Researcher: The target is a bacterial 4Fe-4S ferredoxin-type domain-containing protein: MKGHIIIDRELCKECHLCIHACKKGLITPSNAYNSRGYRPVCFKEEGDECTGCTLCAIACPDIAIEVYRE

The starting minibinder is: SEEEELDEIAELVQEFLKLVKKILKSLSDSEKAKEIREFFKEAHKELVKFLSSGDYEKAKNFIKNKIKKIKEILKELR

Co-folded model of the target and the binder:
Amino acid sequence: MKGHIIIDRELCKECHLCIHACKKGLITPSNAYNSRGYRPVCFKEEGDECTGCTLCAIACPDIAIEVYRE
Amino acid sequence: SEEEELDEIAELVQEFLKLVKKILKSLSDSEKAKEIREFFKEAHKELVKFLSSGDYEKAKNFIKNKIKKIKEILKELR
Repeated sequence: MKGHIIIDRELCKECHLCIHACKKGLITPSNAYNSRGYRPVCFKEEGDECTGCTLCAIACPDIAIEVYRE
Repeated sequence: SEEEELDEIAELVQEFLKLVKKILKSLSDSEKAKEIREFFKEAHKELVKFLSSGDYEKAKNFIKNKIKKIKEILKELR
């Protein structure tokens, strides 16, 4: 199963729970700020390592992550 | 198999997330939206617990129940 995610940069509040939830280590902190002063996380798109497991999305308390599965 | 179980759970989680986002869009900034976000946070805690213990049957039943609940809330808003 292959997947990818879309992170809503404006909803992210920099809690990093999704980083810990991703078993493949595909989510990292960023240095860019959103309009609310948080640094949203980033998804590593190269390599197609994402399986679409949805653990990152369910871990986000702000519901900032959408998962797309093939 | 374990792969099939996780795949089914992922499909259910996607449905749940879609419904929660739909409700939150219709509620915007209301006290009800806060209740929905708390409902989601509780679902997250339980689902992670079941998945970490490998209890996939409980995880599936749990998320199906949450989907049912969120659909009922959506009907009340119409």

How does it sit?

Modeller: Two binder helices cover a hydrophobic patch around the target's Ile58 and Ile63, and the first also forms salt bridges with the target's Glu66 and Arg69. All structures and binding effects here are computed predictions, not experimental measurements.

Researcher: With that as the parent sequence, the first trial combines Leu24Val, Phe40Leu and Leu47Pro. Leu24 touches the target's Ile63, Leu47 its Ile58, and Phe40 both.

Modeller: Computed binding is about unchanged, so the parent sequence stays. Val24 loses contact, Leu40 keeps only Ile63, and Pro47 still meets Ile58. The binder shifts and loses a salt bridge to the target's Arg69; the contacts don't explain why this is tolerated.

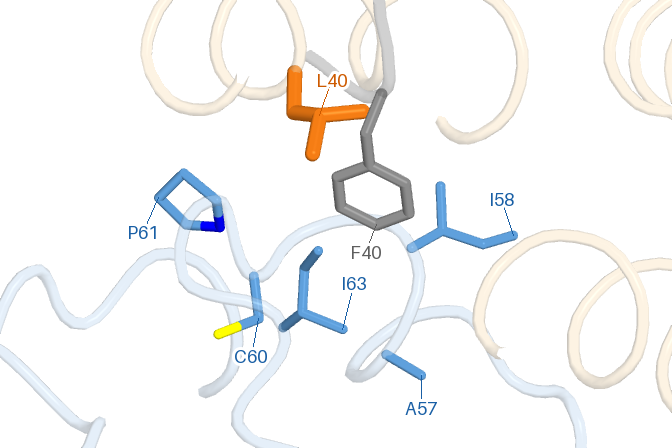
Phe40Leu beside target Ile58, Pro61 and Ile63, with the old side chain gray, the new one orange and target residues blue. Dashes in these pictures mark polar contacts in a single prediction; the text counts only contacts that most of the models share.

Researcher: What about Leu17Glu? The binder's Leu17 rests on the target's Ala57 and Ile58.

Modeller: Computed binding goes down, and no reliable placement emerges. A carboxylate probably suits this nonpolar surface poorly.

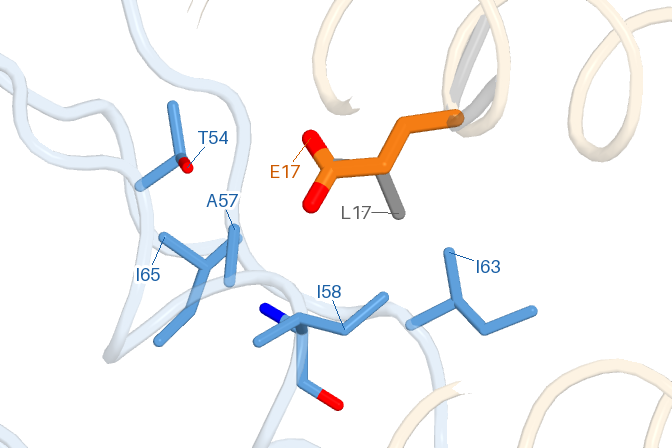
Leu17Glu, overlaid on the parent sequence's pose, near target Ala57 and Ile58.

Researcher: And Glu11Gln with Gln14Phe? Glu11 pairs with the target's Arg69, and Gln14 touches its Thr54.

Modeller: The pair is expected to reduce affinity, and the docking is uncertain. Either the lost charge or the bulky ring could be responsible.

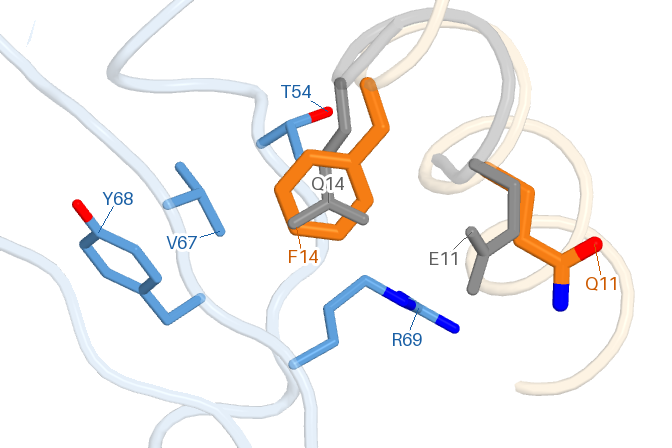
Gln14Phe and Glu11Gln near target Thr54, Val67 and Arg69.

Researcher: Lys21 touches the target's Ile63 and forms a salt bridge with its Glu66. What does Lys21Arg do?

Modeller: Computed binding holds about level, and the swap is not kept. Arginine adds a salt bridge to the target's Asp8 and a hydrogen bond to its Ile63 backbone, perhaps only repaying the cost of shedding water.

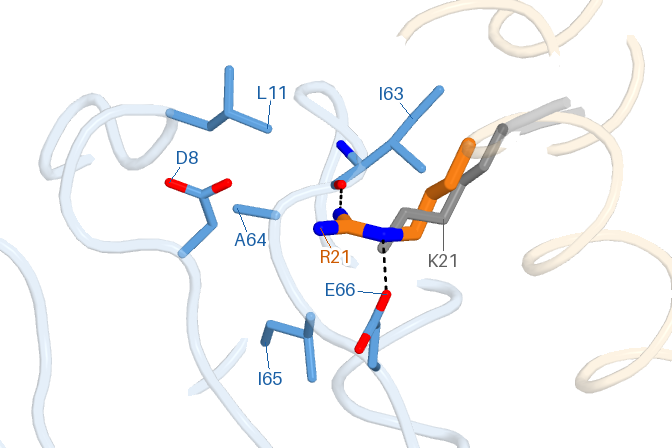
Lys21Arg with target Asp8, Ile63 and Glu66.

Researcher: Next are Val13Trp and Leu24Met. Val13 sits against the target's Thr54 and Ile58, Leu24 against its Ile63.

Modeller: Computed binding goes down, with no dependable model of the complex. Tryptophan may be too large for valine's space, though its effect isn't isolated.

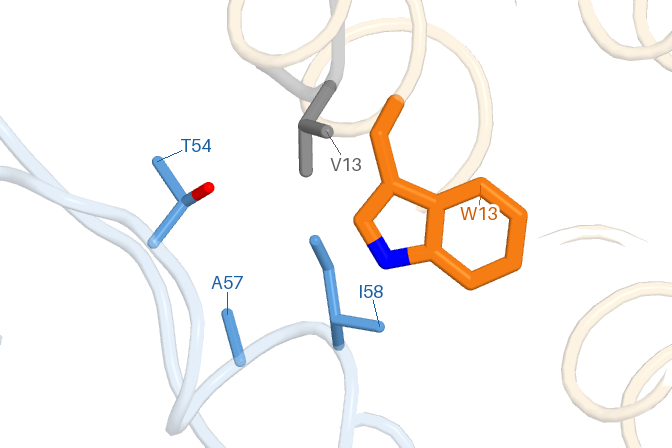
Val13Trp near target Thr54, Ala57 and Ile58.

Researcher: How about Glu11Asp, His44Arg and Arg78Gln? Glu11 pairs with the target's Arg69, His44 touches its Ile58 and Ala59, and Arg78 has no lasting contact.

Modeller: Computed binding goes up greatly, and this becomes the parent sequence. Asp11 keeps the salt bridge, Arg44 lies against the target's Ile58 and Pro61, and Gln78 stays off the interface. Arginine's reach may help, but no single swap can take the credit.

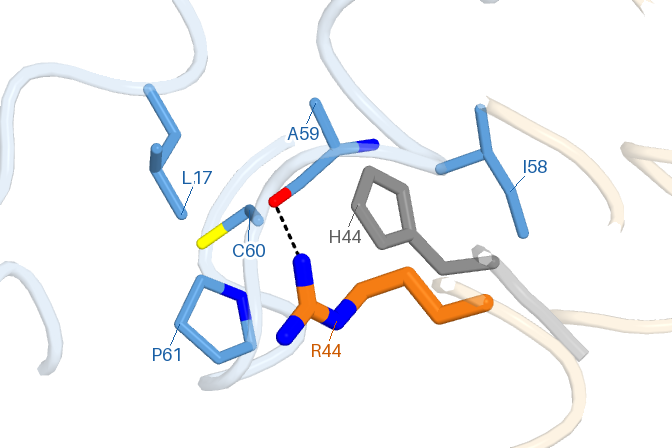
His44Arg beside target Ile58, Ala59 and Pro61.

Researcher: Then Asp7Tyr, Ala10Ile and Gln14Trp? Asp7 pairs with the target's Arg69, and Ala10 touches its Cys53 and Arg69. Gln14 now meets its Thr54 and hydrogen-bonds to Arg69 and the Val67 backbone.

Modeller: These are expected to reduce affinity sharply. Tyr7 loses the salt bridge, while Ile10 and Trp14 stay in contact. Lost charge pairing and crowding may both contribute.

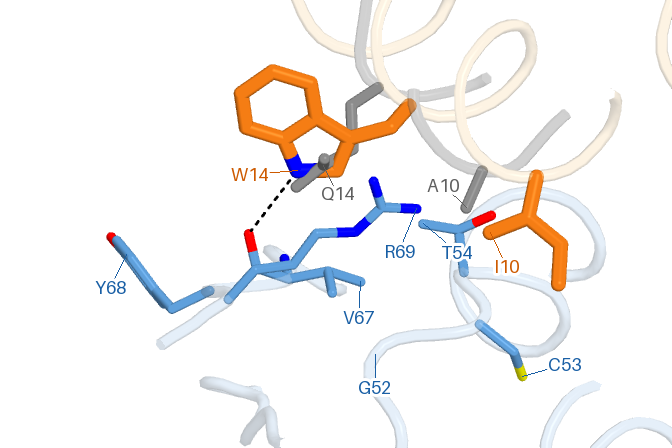
Gln14Trp and Ala10Ile near target Cys53, Thr54, Val67 and Arg69.

Researcher: And Gln14Trp alone, replacing that same glutamine?

Modeller: Computed binding goes down, though less steeply, suggesting that the other two swaps together added harm. Trp14 keeps the bond to the target's Val67 backbone but loses Thr54 and the hydrogen bond to Arg69. The large ring probably fits awkwardly.

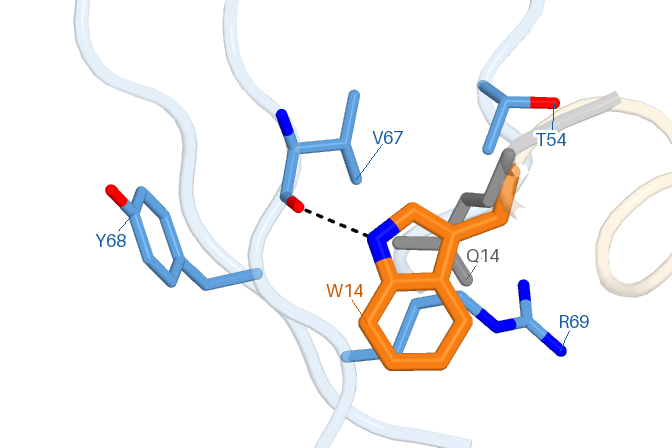
Gln14Trp with target Thr54, Val67 and Arg69.

Researcher: What of Val13Tyr, Lys21Val and Phe40Leu? Val13 touches the target's Thr54 and Ile58, Lys21 grazes its Ile63, and Phe40 covers its Pro61 and Ile63.

Modeller: The combination is expected to reduce affinity. Tyr13 keeps valine's partners, but Val21 disengages and Leu40 only brushes Ile63. The binder shifts and its Leu17 and Val20 lose contact, so looser central packing is a plausible cause.

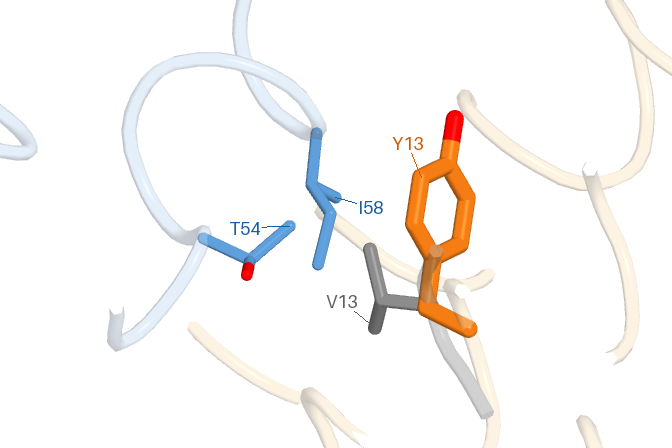
Val13Tyr beside target Thr54 and Ile58.

Researcher: Leu17Phe changes the binder's leucine on the target's Ala57 and Ile58. What happens?

Modeller: Computed binding goes down a long way. Phe17 touches the same residues, but the binder's Val20 loses the target's Ile63, and its Phe40 loses the target's Pro61. The ring may disturb its neighbours, so shape seems to matter here alongside hydrophobicity.

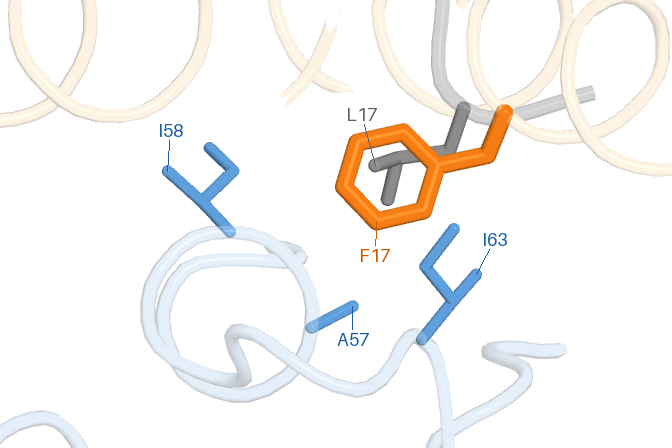
Leu17Phe near target Ala57, Ile58 and Ile63.

Researcher: And Gln14Leu with Arg44Leu? Gln14 hydrogen-bonds to the target's Val67 and Arg69, while Arg44 lies on its Ile58 and Pro61.

Modeller: Together they are expected to reduce affinity greatly. The binder has no trustworthy placement, so contacts can't show which swap is responsible.

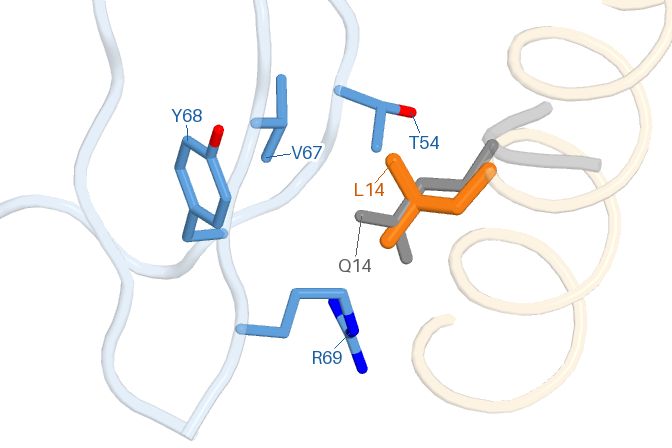
Gln14Leu near target Thr54, Val67 and Arg69.

Researcher: What about Ala10Gln with Leu17Ile? Ala10 touches the target's Cys53 and Arg69, and Leu17 its Ala57 and Ile58.

Modeller: Computed binding goes down steeply, and the complex is again uncertain. Glutamine may overfill alanine's space, or isoleucine's branching may spoil leucine's fit.

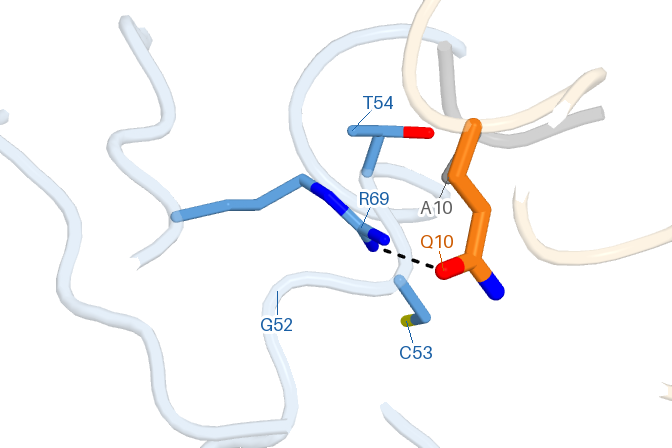
Ala10Gln near target Gly52, Cys53 and Arg69.

Researcher: Now Gln14Ile and Arg37Tyr. Gln14 has those hydrogen bonds, while Arg37 makes no stable contact with the target.

Modeller: Computed binding goes up, and both enter the parent sequence. Ile14 nestles against the target's Thr54, Val67 and Arg69, and Tyr37 reaches its Asp62 and Ile63. New packing from either or both apparently outweighs the lost hydrogen bonds and the lost contacts of the binder's Leu17 and Val20.

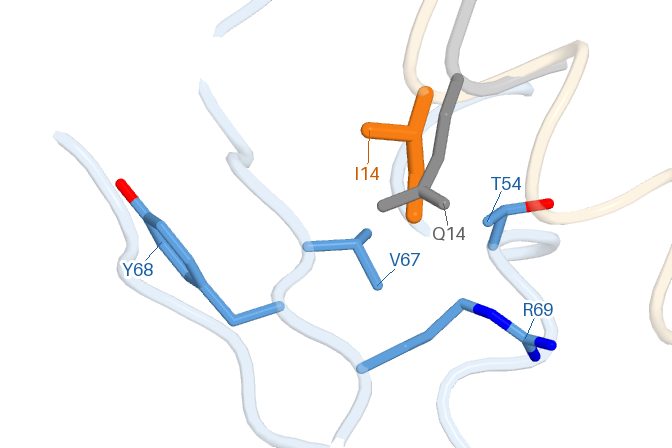
Gln14Ile with target Thr54, Val67 and Arg69.

Researcher: Asp11 pairs with the target's Arg69, and Leu47 touches its Ile58. How do Asp11Gln and Leu47Phe fare?

Modeller: Predicted affinity hardly moves, so neither is kept. Each new side chain only grazes its partner. This salt bridge may be dispensable, or renewed contact between the binder's Leu17 and the target's Ala57 may compensate.

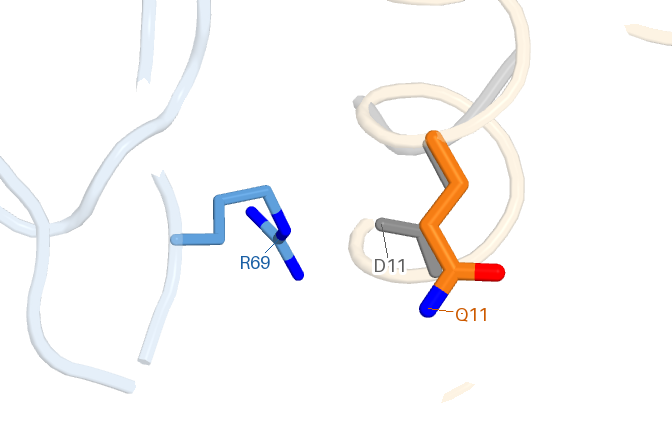
Asp11Gln beside target Arg69.

Researcher: And Phe40Trp, where phenylalanine covers the target's Pro61 and Ile63?

Modeller: This swap is expected to enhance affinity and joins the parent sequence. Trp40 keeps both contacts, adds the target's Ile58 and hydrogen-bonds to its Cys60 backbone. The indole probably suits this loop by offering a broader face and an NH donor that phenylalanine lacks.

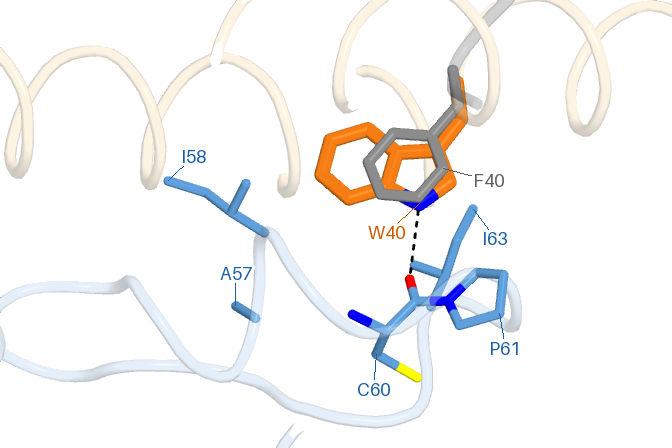
Phe40Trp with target Ile58, Cys60, Pro61 and Ile63.

Researcher: What about Leu47Ile and Val48Met? Leu47 rests on the target's Ile58, which Val48 scarcely reaches.

Modeller: Computed binding goes up, and both are kept. Ile47 holds Ile58, while Met48 covers the target's Ile58 and Ala59. Methionine's length plausibly extends the packing, though the swaps aren't separated.

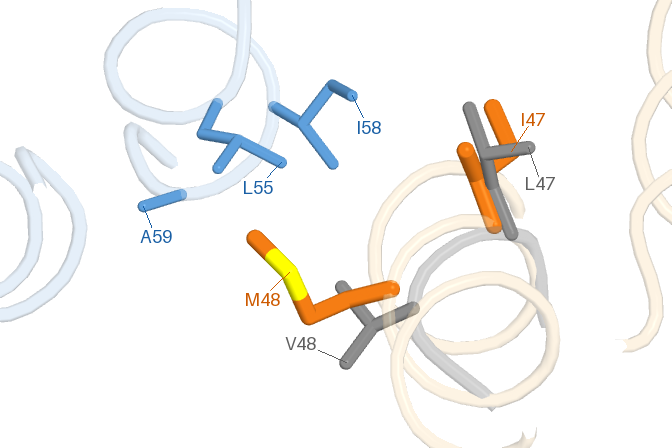
Val48Met and Leu47Ile near target Leu55, Ile58 and Ala59.

Researcher: Which design comes out best overall?

Modeller: It carries Glu11Asp, Gln14Ile, Arg37Tyr, Phe40Trp, His44Arg, Leu47Ile, Val48Met and Arg78Gln, and its computed binding is far above the start's, with a confidently modelled interface: SEEEELDEIADLVIEFLKLVKKILKSLSDSEKAKEIYEFWKEARKEIMKFLSSGDYEKAKNFIKNKIKKIKEILKELQ

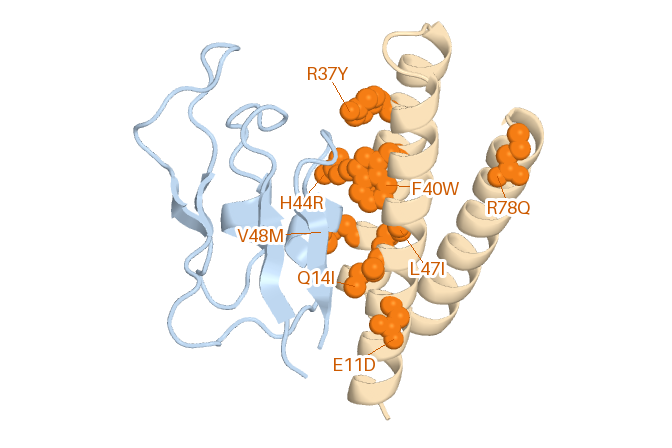
The whole final complex, with the target pale blue, the binder pale orange and side chains that differ from the start as orange spheres.

Researcher: So what does this target want from a binder?

Modeller: The predictions favor broad, close packing on the target's stretch from Ile58 to Ile63. On the binder's second helix, Trp40 has the clearest support, combining an aromatic face with a hydrogen bond to the target's backbone. Tyr37, Arg44, Ile47 and Met48 surround it, though each arrived with other swaps, and Arg44 ends up hydrogen-bonding to the backbone of the target's Ile58 and Ala59.

On the first helix, they favor compact nonpolar residues, Ala10, Val13 and Ile14, with leucine retained at 17. Asp7 and the seemingly replaceable Asp11 face the target's Arg69, and Lys21 faces its Glu66. They argue against glutamate or phenylalanine at binder position 17 and tryptophan at 14 and, less certainly, against enlarging 10 or 13.